Biochemist: The target is a DUF4878 domain-containing protein from Bacteroidales, possibly just one domain of it: MTRPTILTWLLSVCMSISVTTSCGTDTQANKEQSKPLPPLITKEQIKEIYSLYIQKDYAAYADEMLSCDDKPESYKRQIAILLEQHATEHAEEEGNVTGFEVNTIKPQANGQAAEVYLNITYANGNTEEIQLLFIHDGLRWRLR

The starting binder is a nanobody, numbered sequentially: EVQLVESGGGLVQAGGSLRLSCVASGITLNDGISAWYRQPPGNERDWVATILGKATGYADSVKGRFTVSRDNAKNTLYLQMNSLEPEDTATYYCWDNWNDIWGQGTLVTVSS

Predicted structure:
Amino acid sequence: MTRPTILTWLLSVCMSISVTTSCGTDTQANKEQSKPLPPLITKEQIKEIYSLYIQKDYAAYADEMLSCDDKPESYKRQIAILLEQHATEHAEEEGNVTGFEVNTIKPQANGQAAEVYLNITYANGNTEEIQLLFIHDGLRWRLR
Amino acid sequence: EVQLVESGGGLVQAGGSLRLSCVASGITLNDGISAWYRQPPGNERDWVATILGKATGYADSVKGRFTVSRDNAKNTLYLQMNSLEPEDTATYYCWDNWNDIWGQGTLVTVSS
């Protein structure tokens, strides 16, 4: 019996998600030309962000999401509510998350994105592999 | 080849109903975050509804009247719109978070 969480996204990915900041600023364009490729995302950075979700700090987790940038507070609040509802429904089926590990980090060729696979352990003893996508926004790694 | 295509828009009288569809191709919608937005004529694109797994959320202006749903077998996101008001006149767009893609939009016009 399949548990359709983030894991169900893995099998349909046949595209690269690449976000550059080269055209997204109203500041002087010359600043963008001097940036080297960012360092790859680390396990520590991934754990820091995903721990927000585990600690049920859904507002902080939503702040890490690129899709919440430049959105009104009412939208961000709704996303946090949806994250809480989703996590609660999953916890009713499997129990709370009791641990997670970063399994695999697959950087994309452009150096601006990384597919990250986590192994999640639940209170009922079940495990699940989930996929996250991180995008570098020119300053730091963000959740997609 | 990767795209979202909305359909189901049109002219409808106030109090009427419409069902919008958003068919994904080249990608698979999943239990992640997908949403409907709308852009009234001459205005900014406004959030309408979001689905995450089975969880759904709505802007206050549409709560109780609109229902978002997803049929993963048909790779399609839906928006059922009931009790339509002239203020619902807009181009409606679907959006998928994982792929960060938008559809082309479908125009809904609600006449008084």

All structures here, and all verdicts on whether binding rises, falls or holds, are computed rather than measured.

Could the binder mutations N30S, A55N, W98M and N99L tighten its hold on the target?

Structural biologist: No, the predicted hold is looser. In CDR3, W98 lies against target V13 and strand residues Q131, L132 and L133, whereas methionine only grazes I6 and L10. In CDR2, N55 gains a hydrogen bond to target E89 but loses L82. Losing the broad ring may matter most, though nothing here isolates it.

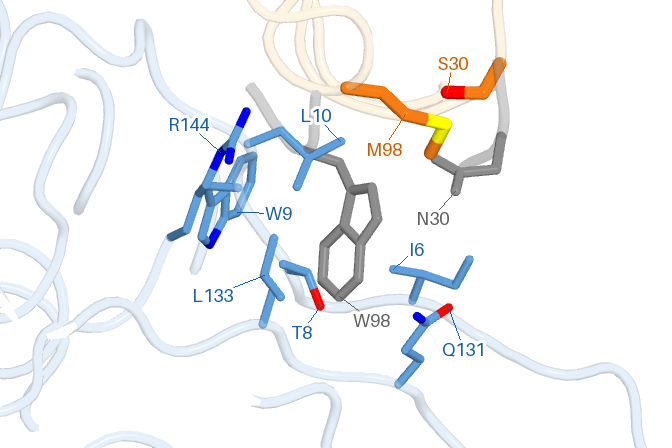
W98M and N30S, with old side chains gray, new ones orange and target residues, including L10, Q131 and L133, blue. Throughout, dashed lines are the polar contacts of just the one model drawn; a bond that most other predictions lack is treated as absent in the text.

Biochemist: Do N30S, L52I, N97D and W98E give the target a stronger partner than the incumbent, still our starting design?

Structural biologist: No, a far weaker one is predicted, with no reliable pose. In the incumbent, L52 of CDR2 meets target L82, L83 and H86, and N97 of CDR3 meets R144. Glutamate at 98 plausibly suits that largely hydrophobic site poorly.

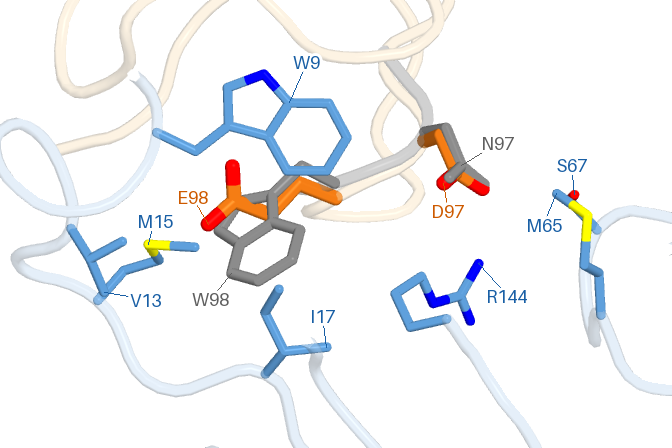
W98E and N97D overlaid on the earlier pose, near target V13 and R144.

Biochemist: Do T28G, I33L, Y58D and N99D reduce the hold?

Structural biologist: Yes, the modelled hold is reduced. Binder residues 33 and 58 still only brush the target, 28 stays clear, and D99 actually gains contact with target L10. The pose shifts, but the contacts don't explain the decline.

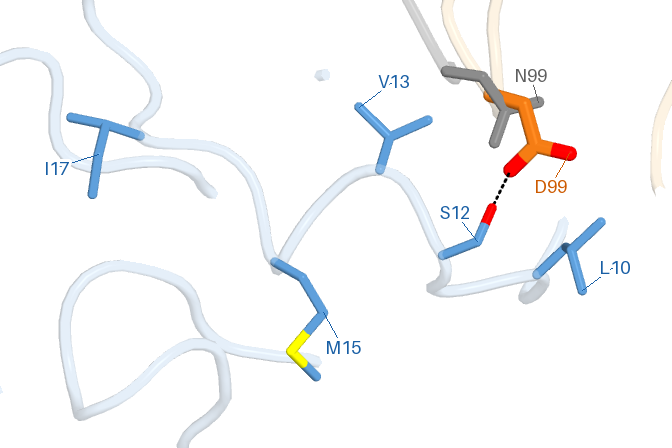
N99D near target L10 and I17.

Biochemist: Could T56Y, in CDR2, tighten the hold?

Structural biologist: No, it is predicted to loosen. Tyrosine skims target L82 and Q85 just as threonine does. The binder shifts and its framework Y37 gains a hydrogen bond to target Y75, so the contacts offer no clear cause.

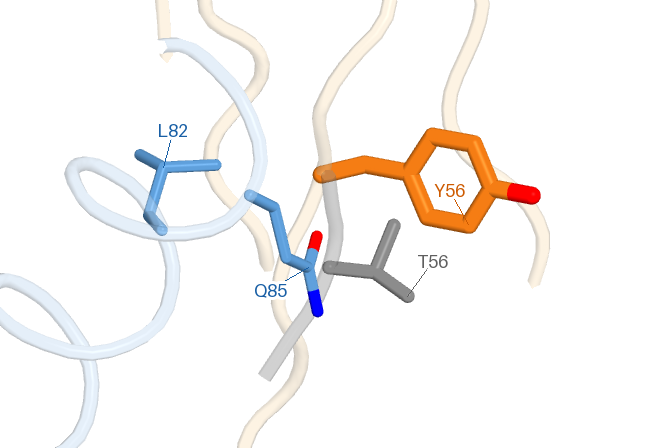
T56Y beside target L82 and Q85.

Biochemist: Do T56V, N97S, N99S and D100N make a stronger partner?

Structural biologist: No, a much weaker one in the prediction, without a trustworthy pose. The incumbent's N97 and D100 both touch target R144, D100 through a salt bridge that neutral asparagine cannot form. Disturbing both may contribute.

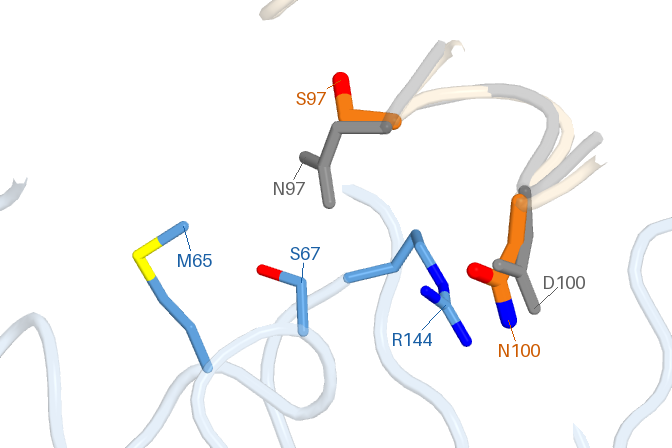
N97S and D100N overlaid on the earlier pose, near target S67 and R144.

Biochemist: Does I33M, in CDR1, reduce the hold?

Structural biologist: No, the predicted hold becomes far firmer, and this design is the new incumbent. Isoleucine hardly reaches target M65, while methionine settles against it as the pose adjusts. A longer, unbranched hydrophobic chain probably spans a gap that isoleucine, and the earlier leucine, cannot.

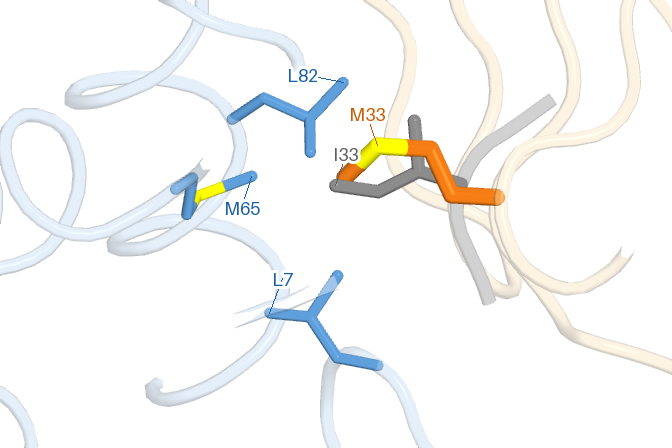
I33M with target L7, M65 and L82.

Biochemist: With M33 kept, could W98D tighten the hold?

Structural biologist: No, the computed hold is far looser. The incumbent's W98 touches target T8, W9, Q131, L132 and L133. Aspartate keeps no lasting contact, and the binder docks differently. This single mutation suggests that the large ring anchors CDR3.

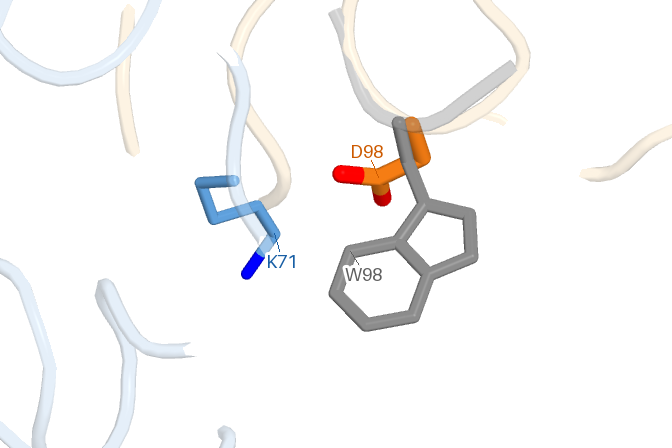
W98D near target K71, with the old binder overlaid on the new pose.

Biochemist: Do D31N, G57M, N97Y and N99L make a stronger partner?

Structural biologist: No, a far weaker one is expected. Yet M57 reaches target Y75, Q78, I79 and L82, and Y97 adds target M65 and a hydrogen bond to the R144 backbone. The pose shifts and binder T50 loses target L82. The added bulk may displace the binder, so more contact need not mean a better fit.

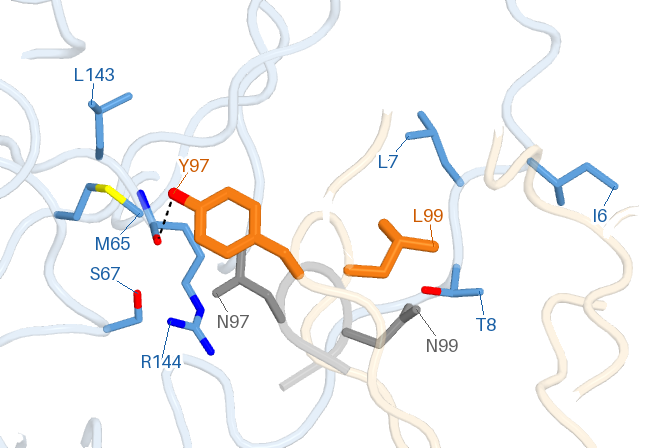
N97Y and N99L near target T8, M65 and R144.

Biochemist: Does L52P reduce the hold?

Structural biologist: Yes, sharply in the prediction, and no dependable pose emerges. L52 rests against L82 and H86 on a target helix. Proline has less reach and constrains the backbone, so it may both remove that contact and distort CDR2.

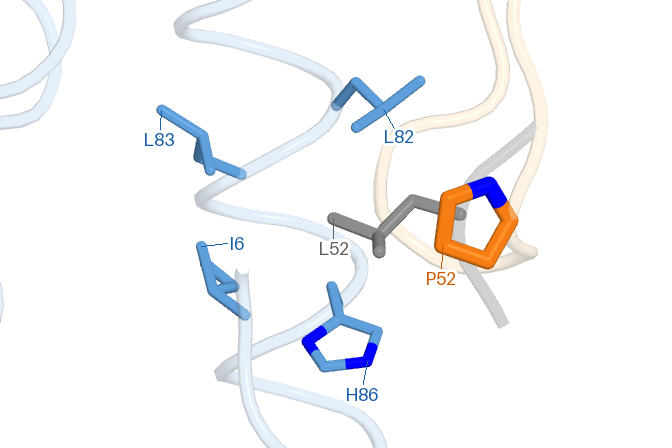
L52P overlaid on the earlier pose, near target L82 and H86.

Biochemist: Could D31N, T50I, T56L and N97S tighten the hold?

Structural biologist: No, the modelled hold is much looser. Positions 31, 50 and 56 keep similar contacts, and M33 gains target I79. But S97 and D100 lose their packing against target R144, and W98 leaves target L132 and L133. CDR3 seems to come unseated, though no one mutation can be blamed.

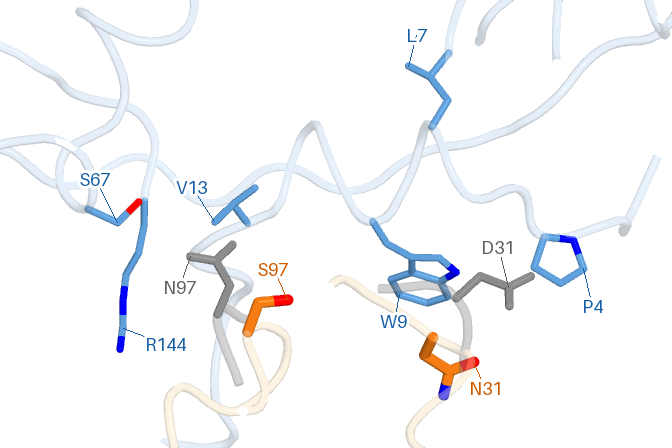
N97S and D31N near target W9 and R144.

Biochemist: Does D100W, in CDR3, make a stronger partner?

Structural biologist: No, a roughly equivalent one is predicted, so the incumbent stays. The salt bridge disappears, but tryptophan lies against target L66, S67 and R144, and binder W98 gains a backbone hydrogen bond to R144. These gains plausibly offset the lost charge pair.

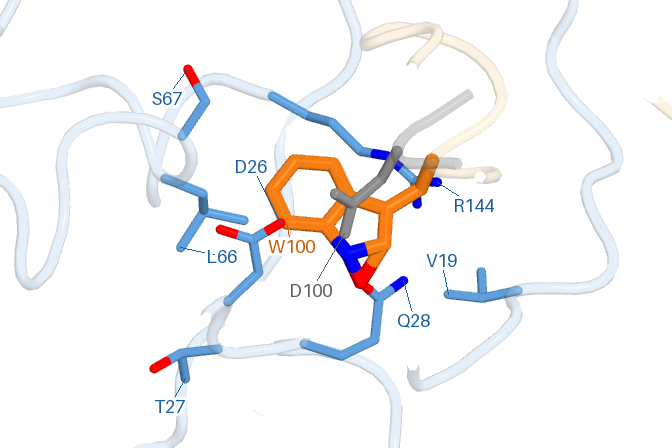
D100W with target L66, S67 and R144.

Biochemist: Does T56V alone reduce the hold?

Structural biologist: No, the predicted hold is essentially unaffected. Valine resembles threonine in shape and likewise just brushes target L82 and Q85, so the hydroxyl appears dispensable. We keep threonine.

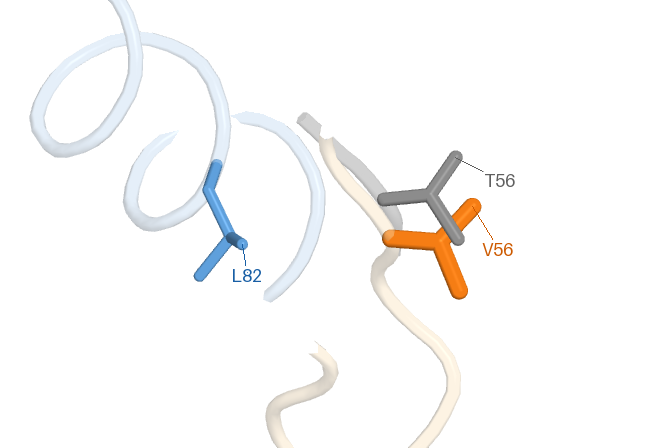
T56V beside target L82.

Biochemist: Could N97W tighten the hold?

Structural biologist: No, the computed hold is far looser, with no credible pose. Asparagine fits against target R144, where tryptophan may be too bulky. Variants carrying serine, aspartate or tyrosine here also fare badly, albeit alongside other mutations, hinting that both size and chemistry matter.

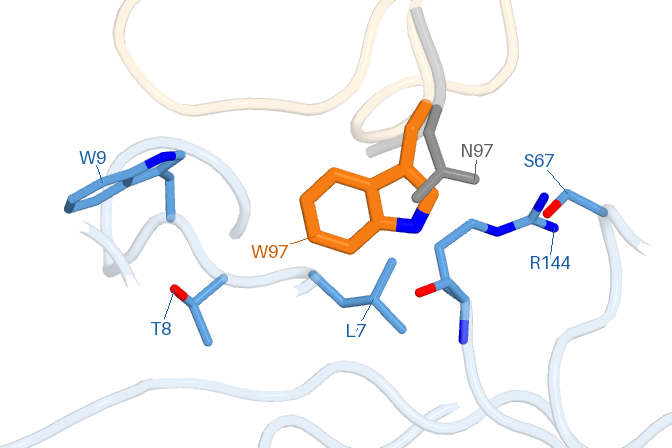
N97W overlaid on the earlier pose, near target S67 and R144.

Biochemist: Do D31K, S34N, T56S and D100R make a stronger partner?

Structural biologist: No, a far weaker one is predicted. K31 gains a hydrogen bond to target Q131, but R100 replaces the salt bridge with a positive charge close to target R144. Repulsion is a likely contributor, though untested alone.

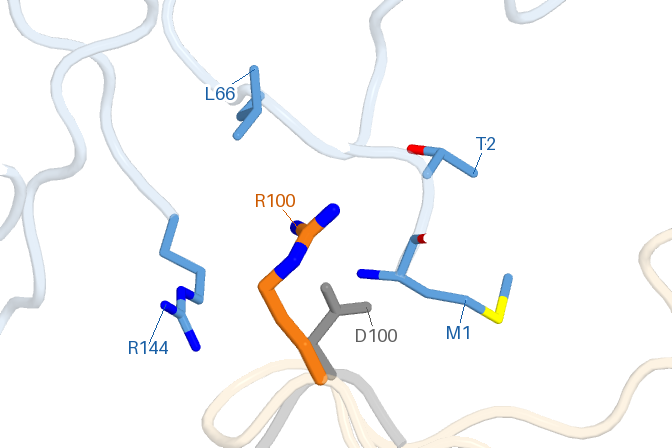
D100R near target L66 and R144.

Biochemist: Does T56H reduce the hold?

Structural biologist: No, the modelled hold is about the same, and the incumbent stands. Light contact with target L82 and Q85 gives way to a backbone hydrogen bond to Q85. That bond needs no particular side chain and brings no evident net gain.

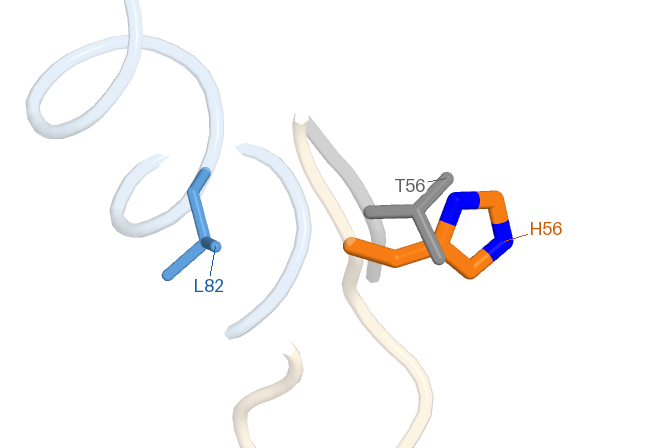
T56H beside target L82.

Biochemist: Could S34M, G57V, W95F and N99Y tighten the hold?

Structural biologist: Yes, the predicted hold is tighter, and all four are kept. Where G57 only skims target L82, valine nestles against Q78, I81 and L82. Y99 meets target W9, where asparagine had no stable contact. Binder T56 and W98 gain backbone hydrogen bonds to target Q85 and R144, respectively. F95 loses target S67, and M34 stays off the interface. The new hydrophobic contacts could explain the gain, but credit belongs to the set.

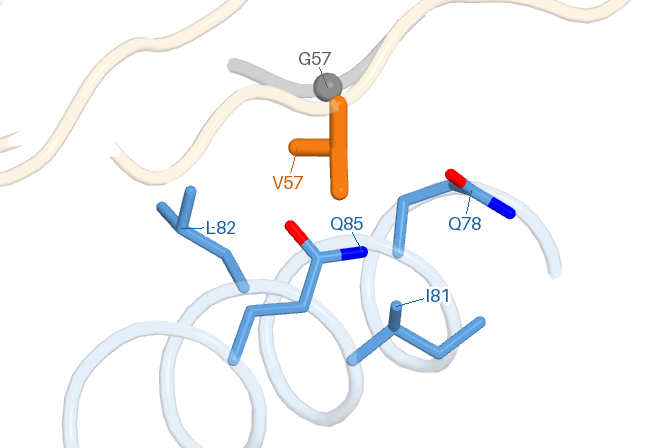
G57V with target Q78, I81, L82 and Q85.

Biochemist: Which design is best overall?

Structural biologist: This last one, carrying I33M, S34M, G57V, W95F and N99Y. Its interface is modelled with confidence, and it is predicted to bind far better than the start: EVQLVESGGGLVQAGGSLRLSCVASGITLNDGMMAWYRQPPGNERDWVATILGKATVYADSVKGRFTVSRDNAKNTLYLQMNSLEPEDTATYYCFDNWYDIWGQGTLVTVSS

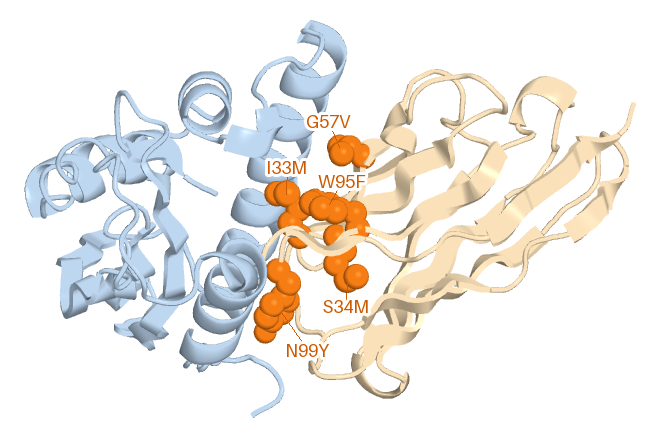
The final complex, with target pale blue, binder pale orange and side chains that differ from the start as orange spheres.

Biochemist: So what does this target want from a binder?

Structural biologist: The predictions favor methionine at binder position 33, reaching target M65, the only mutation that helps on its own. In CDR3 they favor tryptophan at 98 against target W9 and Q131 through L133, and asparagine at 97. Position 100 accepts either aspartate pairing with target R144 or tryptophan lying against it.

Along the target's helical surface from Y75 to E89, they favor retaining binder W47, T50 and especially L52, although 47 is never varied. Compact, hydrophobic V57 and aromatic Y99 look useful, but only as members of a group. Position 56 tolerates threonine, valine or histidine, while tyrosine does worse in the starting design.

They argue against an acidic residue at 98, bulky rings at 97, proline at 52 and, less certainly, a positive charge at 100 facing target R144.